# Substitutions in a minibinder against a DjlA domain protein

The target is the co-chaperone DjlA N-terminal domain-containing protein from Bacteroidales.

Target sequence: MLKRDFIMVQIEELGKVLAQLFDIRHDSNDGKSASLIDTLYTSLKIDKHQALTMDLETLRIKLDQGDHAGLQRMELIAKTMLEESFHNSIEARALLTKAKDILTYIQKSDQTFSLERVELIDFISNLLKD

Starting binder: NDDSLNGMTARERRIYRKYLLLMLKITSRRILGDENMAAVLEVVRRAETESPDDVMAFLKEQAKKAGIDEEENAEALAFAQRILEYLKQ

Backbone model:
């Protein structure tokens, strides 16, 4: 019952939070979205400002939390930023830029190839070209 | 690039629709597998014009042909259905 078990539980629970963000945006609005986003950042022990402003190596180290799951937590943050970008027009470009940078960093750092991650990077890249 | 104070702009709707189609592609690939990418792309193509029920029937038929167990993929199939319903909103 060690750090490995905790990582699996946290990642699965945050994945459910992301799924709730997706569904809430489609059903109605929006105070619930902010609360879920705040819950996700709080659970990862980082705030949104830190996530947006830290360089990627520092962010990875902070999110490793001593258990080597930094890349996995970074990917959750990037997906959260992508979801937020659809209803936060003021910050959308900053959110998309950081999400792309995070996903790109993960793709270069992770020994496991992810086609999903490549497709998300391409999607965000196309949004940013406008 | 028009903004509307009454709702999403045309640009925002196009972007969101592209996102939903991407999520459907990813979800369908998780169900059907990389070896069935032709079927995955056809799901996405059909989603642009066909009803959610018709597209789901095609997806399930392709999964059955590929020997894929619907019970093991029930959550992904439910998610695909929700995406298809959202595409028609």
């Amino acid at each position: 019952m060690l750090k490995r078990d905790f990582i699996m539980v946290q990642i699965e629970e945050l994945g459910k939070v992301l799924a709730q963000l997706f569904d809430i945006r489609h059903d109605s609005n929006d105070g619930k979205s902010a609360s879920l986003i705040d819950t996700l950042y709080t659970s990862l022990k980082i705030d949104k400002h830190q996530a947006l402003t830290m360089d990627l190596e520092t962010l990875r180290i902070k999110l490793d939390q001593g258990d080597h799951a930094g890349l996995q937590r970074m990917e959750l943050i990037a997906k959260t930023m992508l979801e937020e970008s659809f209803h936060n027009s003021i910050e959308a470009r900053a959110l998309l830029t950081k999400a792309k940078d995070i996903l790109t960093y993960i793709q270069k750092s992770d020994q496991t190839f992810s086609l999903e991650r490549v497709e998300l990077i391409d999607f965000i890249s196309n949004l940013l070209k406008d | 690039n028009d903004d509307s104070l009454n709702g999403m702009t045309a640009r925002e709707r196009r972007i969101y629709r592209k996102y939903l189609l991407l999520m459907l592609k990813i979800t369908s690939r998780r169900i059907l597998g990389d070896e069935n990418m032709a079927a995955v792309l056809e799901v996405v193509r059909r989603a642009e014009t066909e009803s959610p029920d018709d597209v789901m029937a095609f997806l399930k038929e392709q999964a059955k042909k590929a020997g894929i167990d619907e019970e093991e993929n029930a959550e992904a199939l439910a998610f695909a259905q929700r995406i298809l319903e959202y595409l028609k909103q």

All structures and binding outcomes here are computed, not measured.

## Lys18Gln + Met23Glu + Phe79Asn

Would Lys18Gln + Met23Glu + Phe79Asn strengthen the binder's grip? No, the predicted grip is far weaker than the starting design's, with no reliable pose. In binder helix 1, Lys18 and Met23 only graze the target, while Phe79 in helix 4 rests on target Phe22. Polar replacements may suit that ring's surroundings poorly.

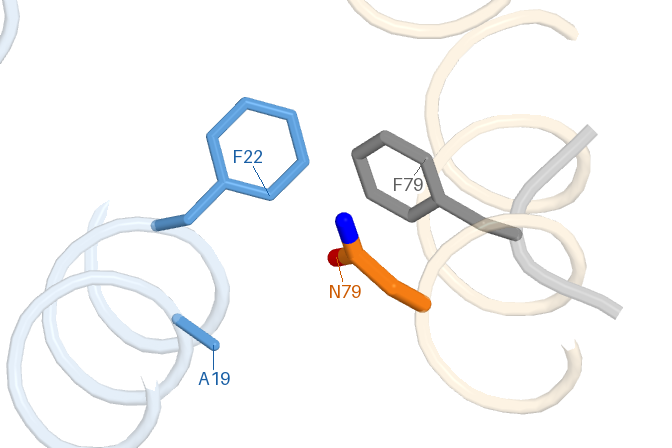
Phe79Asn near target Ala19 and Phe22, with the old side chain gray, the new one orange and target residues blue. The close-ups each come from a single predicted structure, whose polar contacts are dashed; the discussion ignores those that don't recur across predictions.

## Ile15Leu + Leu22Ile + Ile83Val

Is Ile15Leu + Leu22Ile + Ile83Val likely to make the binder stickier? No, it is predicted to be far less sticky. Binder position 15 loses target Phe86, position 22 loses target Glu119, and the shorter Val83 loses target Phe22. All three remain hydrophobic, which suggests that shape and reach matter too.

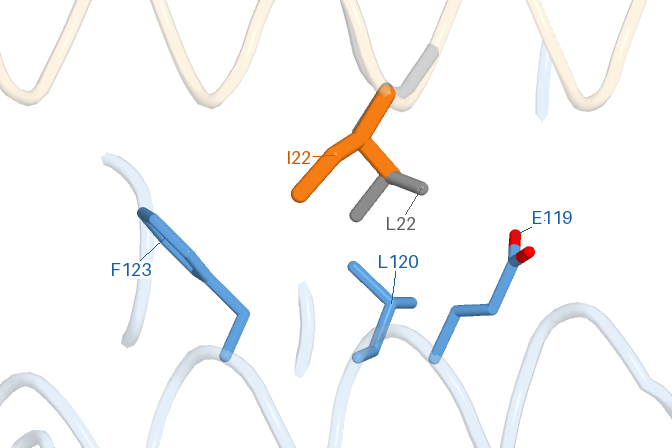
Leu22Ile near target Glu119, Leu120 and Phe123, with the old binder overlaid on the new pose.

## Tyr16Leu + Arg30Tyr + Ile83Lys

Does Tyr16Leu + Arg30Tyr + Ile83Lys make a better binder? No, a far worse one in the prediction, which cannot place it confidently. The substitutions remove the groups that hydrogen-bond to target His26 and pair with target Glu116, and put a charge where isoleucine met target Phe22. Any could be responsible.

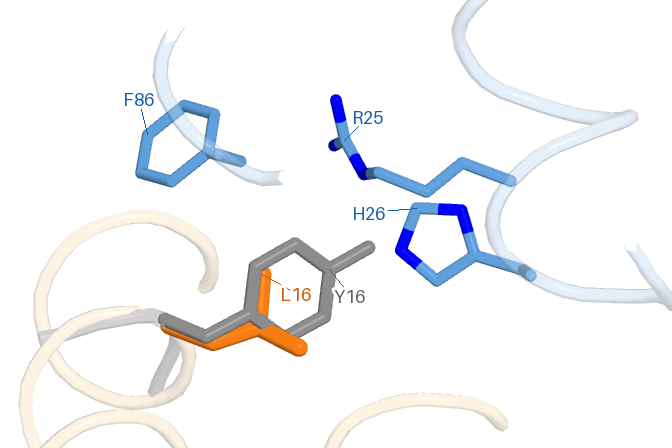
Tyr16Leu, overlaid on the earlier pose, near target Arg25, His26 and Phe86.

## Tyr16Leu + Lys18Thr + Phe79Ile

Is binding enhanced by Tyr16Leu + Lys18Thr + Phe79Ile? No, predicted binding is greatly diminished and the pose uncertain. The binder gives up the rings lying against target Arg25, His26 and Phe86 (position 16) and Phe22 (position 79). Aliphatic side chains may be poor stand-ins.

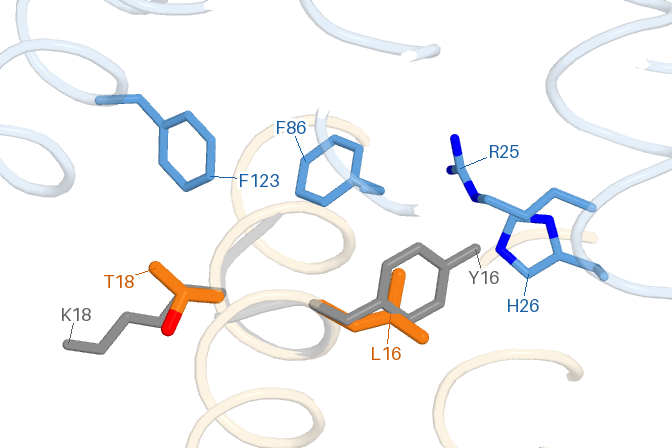
Tyr16Leu + Lys18Thr, overlaid on the earlier pose, near target Arg25, His26, Phe86 and Phe123.

## Ala10Pro + Asp54Ala + Glu61Gln

Would Ala10Pro + Asp54Ala + Glu61Gln strengthen the grip? Yes, predicted binding strengthens, and this variant replaces the start as the running best. Neither position 10 in binder helix 1 nor positions 54 and 61 in helix 3 steadily touch the target, before or after, so contacts do not explain the gain.

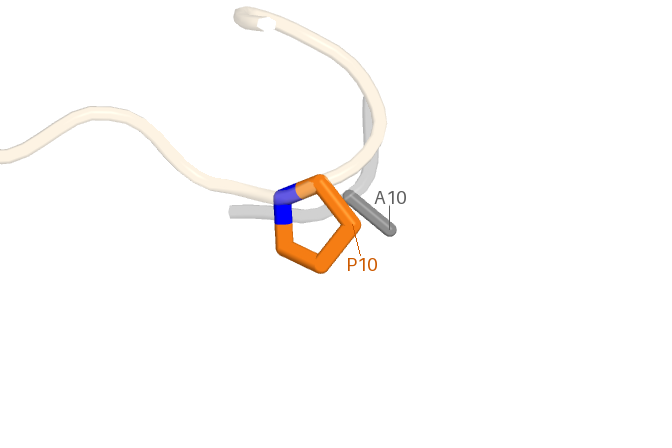
Ala10Pro, with no target residue close enough to draw.

## Arg11Glu + Leu20Val + Leu22Arg

Is Arg11Glu + Leu20Val + Leu22Arg likely to make the binder stickier? No, it is modelled as far less sticky, without a dependable pose. In binder helix 1, an acid replaces the salt-bridge partner of target Asp130, the side chain on target Phe22 shrinks, and a charge arrives beside target Phe123. Both repulsion and poorer packing are plausible.

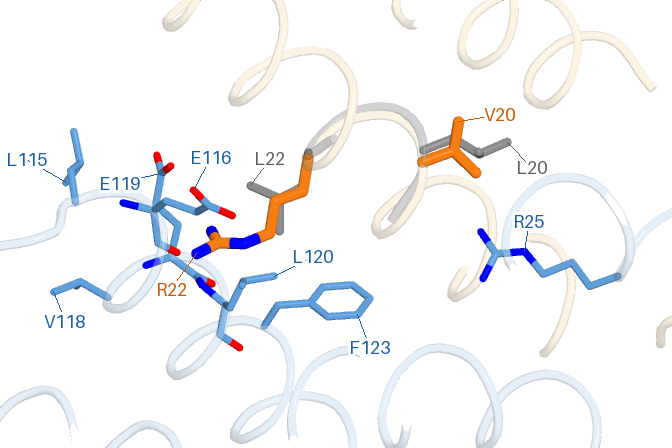
Leu22Arg + Leu20Val, overlaid on the earlier pose, with target residues including Arg25, Glu119 and Phe123.

## Arg11Thr + Leu22Phe + Phe79Gln

Does Arg11Thr + Leu22Phe + Phe79Gln make a better binder? No, it is predicted to be worse. The new ring at binder position 22 adds target Leu120, but binder Thr11 loses the salt bridge to target Asp130, and Gln79 only brushes target Phe22. The added packing apparently cannot compensate.

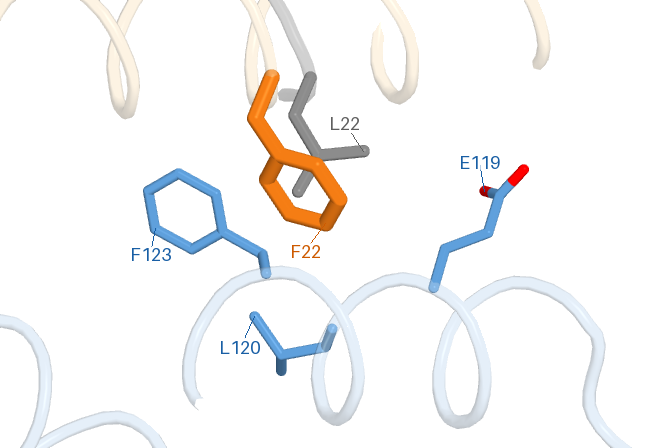
Leu22Phe near target Glu119, Leu120 and Phe123.

## Arg11Tyr + Ile15Met + Ile26His

Is binding enhanced by Arg11Tyr + Ile15Met + Ile26His? No, predicted binding is essentially unaltered, so the running best stays. The new histidine in binder helix 1 reaches target Leu120 and hydrogen-bonds to Glu119, while binder Met15 keeps target Leu127. Binder Arg11's and Arg29's salt bridges disappear, perhaps cancelling the gains.

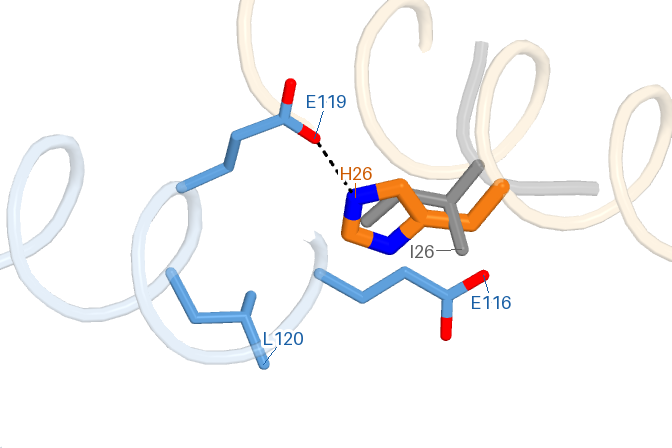
Ile26His near target Glu116, Glu119 and Leu120.

## Leu5Phe + Ile26Arg + Arg30Glu

Would Leu5Phe + Ile26Arg + Arg30Glu strengthen the grip? No, the computed grip weakens sharply, and no trustworthy pose emerges. Binder Leu5 sits in a loop without steady target contact, but Ile26 and Arg30 both engage target Glu116. Reversing the charge at position 30 could turn a salt bridge into repulsion.

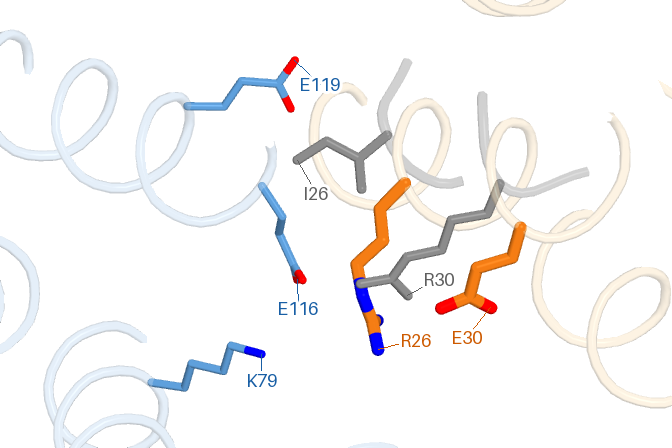
Ile26Arg + Arg30Glu with target Lys79, Glu116 and Glu119.

## Tyr16Asp + Met23Gln

Is Tyr16Asp + Met23Gln likely to make the binder stickier? Yes, it is predicted to be stickier and becomes the running best. Binder Asp16 gives up target Phe86 but keeps a hydrogen bond to His26 and forms a salt bridge with Arg25. Leucine, tried earlier, can make neither bond, so polar pairing may matter more here than bulk.

Binder Gln23 lightly touches target Phe22 and Leu120, while binder Leu20 and Tyr86 gain target His26 and Asp27, respectively. This round cannot credit either substitution alone.

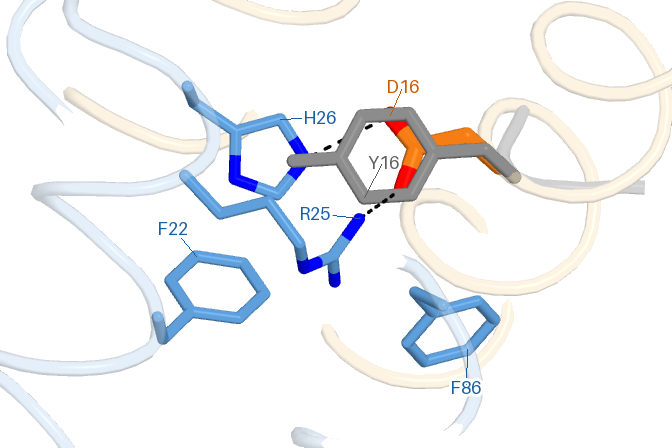
Tyr16Asp near target Phe22, Arg25, His26 and Phe86.

## Asp16Asn + Lys25Tyr + Gln89Lys

Does Asp16Asn + Lys25Tyr + Gln89Lys make a better binder? No, a far worse one by prediction. Binder Asn16 hydrogen-bonds to target Arg25 and His26 but lacks the charge for a salt bridge, and binder positions 25 and 29 lose their bridges to target Glu119. A new bridge from the binder's terminal Lys89 to target Asp27 seems insufficient.

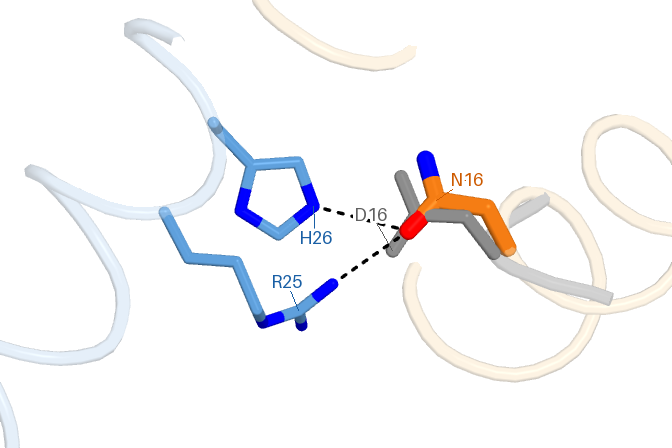
Asp16Asn near target Arg25 and His26.

## Asp34Glu + Asp69Ser + Phe79His

Is binding enhanced by Asp34Glu + Asp69Ser + Phe79His? Yes, predicted binding is enhanced, making this the running best. Binder His79 keeps a flat ring against target Phe22. In the binder's loops, Glu34 just grazes target Leu115 and Ser69 makes no lasting contact. These small differences do not clearly explain the improvement.

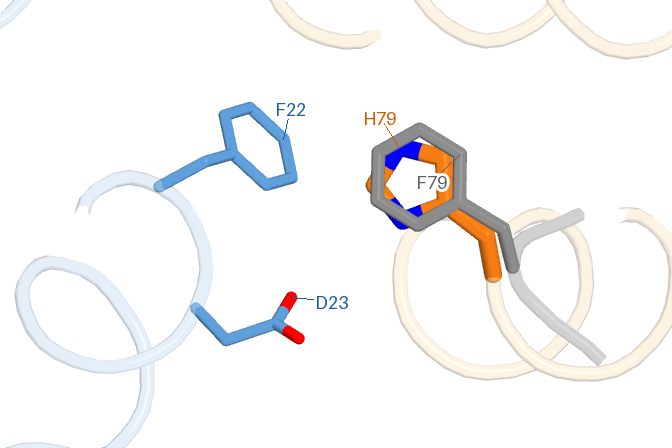
Phe79His near target Phe22 and Asp23.

## Leu21Gln + Thr27Val + His79Arg

Would Leu21Gln + Thr27Val + His79Arg strengthen the grip? No, modelled binding stays roughly where it was, and the variant is not kept. Positions 21 and 27 in binder helix 1 still lack steady target contact. Binder Arg79 lies against target Phe22, perhaps using its flat guanidinium group like a ring. Binder Arg30 loses its bridge to target Glu116.

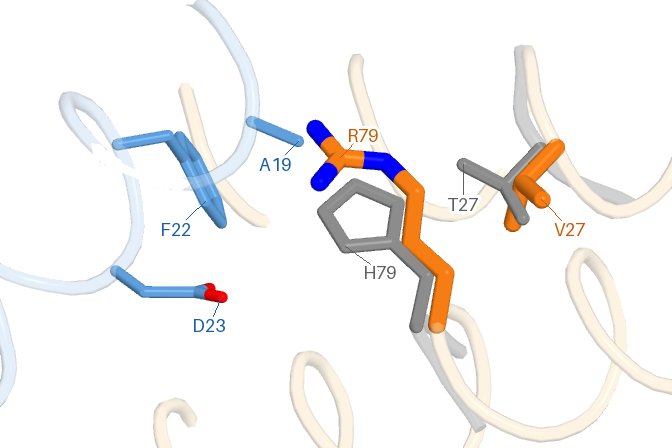
His79Arg + Thr27Val with target Ala19, Phe22 and Asp23.

## Asp16Leu + Tyr19Phe + Arg30Lys

Is Asp16Leu + Tyr19Phe + Arg30Lys likely to make the binder stickier? No, it is expected to be far less sticky. Phe19 in binder helix 1 preserves tyrosine's packing but lacks the hydroxyl that bonds to target Glu83. Binder Leu16 forfeits the bonds to target Arg25 and His26, and Lys30, though still positive, misses target Glu116. Lost polar pairing is the likely cost.

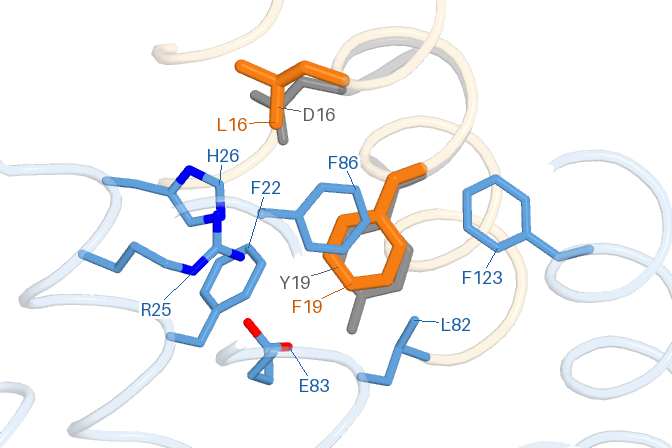
Tyr19Phe + Asp16Leu with target residues including Arg25, His26, Glu83 and Phe86.

## Leu20Val + Arg29Pro + Arg30Tyr

Does Leu20Val + Arg29Pro + Arg30Tyr make a better binder? No, it is computed to be far worse, and the pose shifts. Binder Val20 loses target His26, the arginines' bridges to target Glu119 and Glu116 vanish, and binder Tyr86 leaves target Phe22 and Asp23. Proline at position 29 may also distort helix 1.

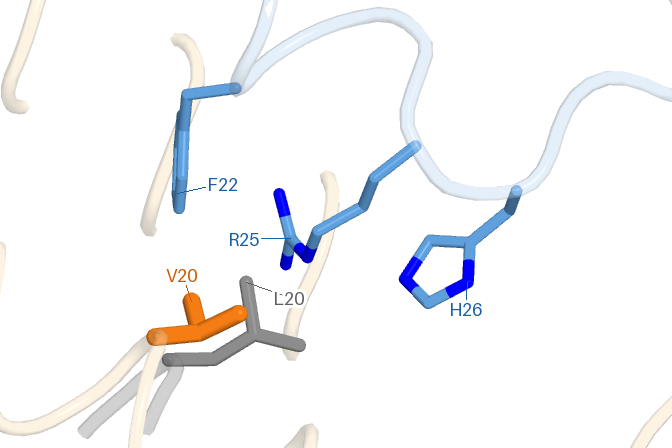
Leu20Val near target Phe22, Arg25 and His26.

## Tyr19Phe + Leu20Phe + Arg29Thr

Is binding enhanced by Tyr19Phe + Leu20Phe + Arg29Thr? No, predicted binding is greatly diminished, with no clear placement. The binder loses the hydroxyl that meets target Glu83 and an arginine that pairs with target Glu119. A ring at position 20 might also crowd target Phe22 and His26.

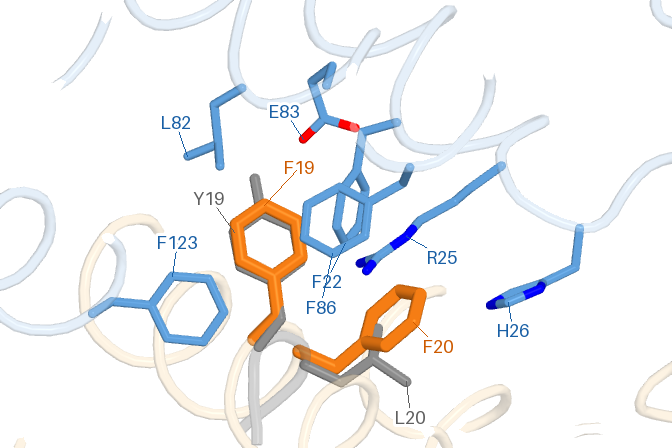
Tyr19Phe + Leu20Phe with target residues including Phe22, His26 and Glu83.

## Tyr19Asp + Leu20His

Would Tyr19Asp + Leu20His strengthen the grip? No, the predicted grip is far weaker and the pose unresolved. In the running best, binder Tyr19 nestles among target Phe22, Leu82, Glu83, Phe86 and Phe123. Aspartate would probably underfill this largely hydrophobic pocket and repel Glu83, while binder His20 makes the neighboring contact more polar.

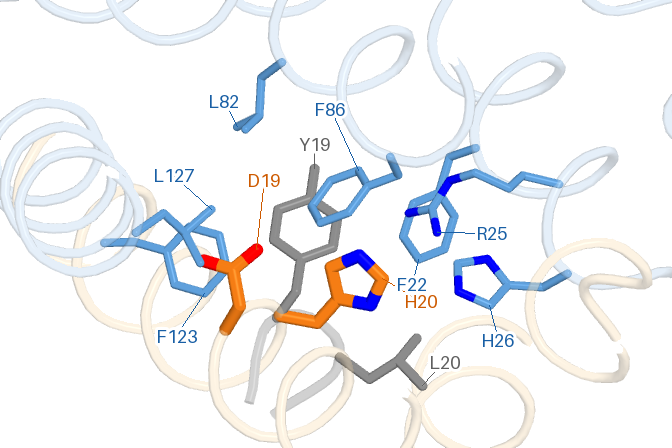
Tyr19Asp + Leu20His, overlaid on the earlier pose, with target residues including Phe22, Leu82, Phe86 and Phe123.

## What does this target want from a binder?

The overall best design is predicted to bind far better than the start. It carries Ala10Pro + Tyr16Asp + Met23Gln + Asp34Glu + Asp54Ala + Glu61Gln + Asp69Ser + Phe79His.

Final binder: NDDSLNGMTPRERRIDRKYLLLQLKITSRRILGEENMAAVLEVVRRAETESPDAVMAFLKQQAKKAGISEEENAEALAHAQRILEYLKQ

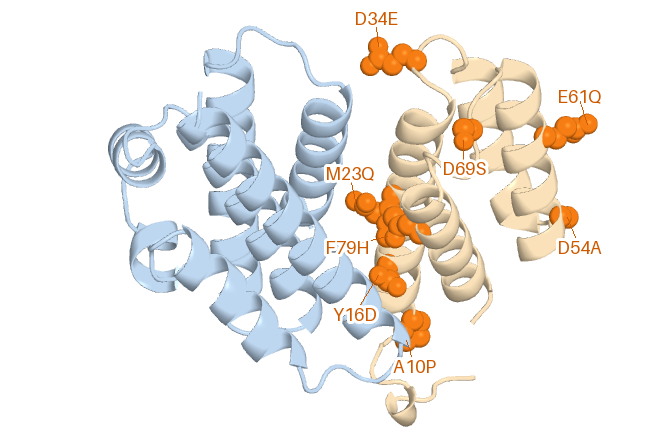
The final complex, with the target pale blue, the binder pale orange and side chains that differ from the start as orange spheres.

Every round combines substitutions, so preferences at single positions are inferences. In binder helix 1, the predictions favor Tyr19 filling the hydrophobic pocket and bonding to target Glu83. Around it, binder Ile15, Leu20 and Leu22 cover target Leu127, Phe22 and Phe123, respectively. In helix 4, they favor Ile83 and a large, flat side chain such as His79 against target Phe22, with binder Arg82 and Tyr86 bonding to target Asp23 and Asp27.

They also favor matched charges around this core: binder Asp16 facing target Arg25, and binder Lys25 and Arg29 facing target Glu119. Binder Arg11 and Arg30 pair with target Asp130 and Glu116, although each of these bridges, like Arg29's, is absent in a variant that fares about as well as its running best.

The predictions disfavor variants that reverse these charges, neutralize the binder's Asp16, strip Tyr19 of its hydroxyl or ring, reshape Leu20 or Ile83, or put proline at position 29.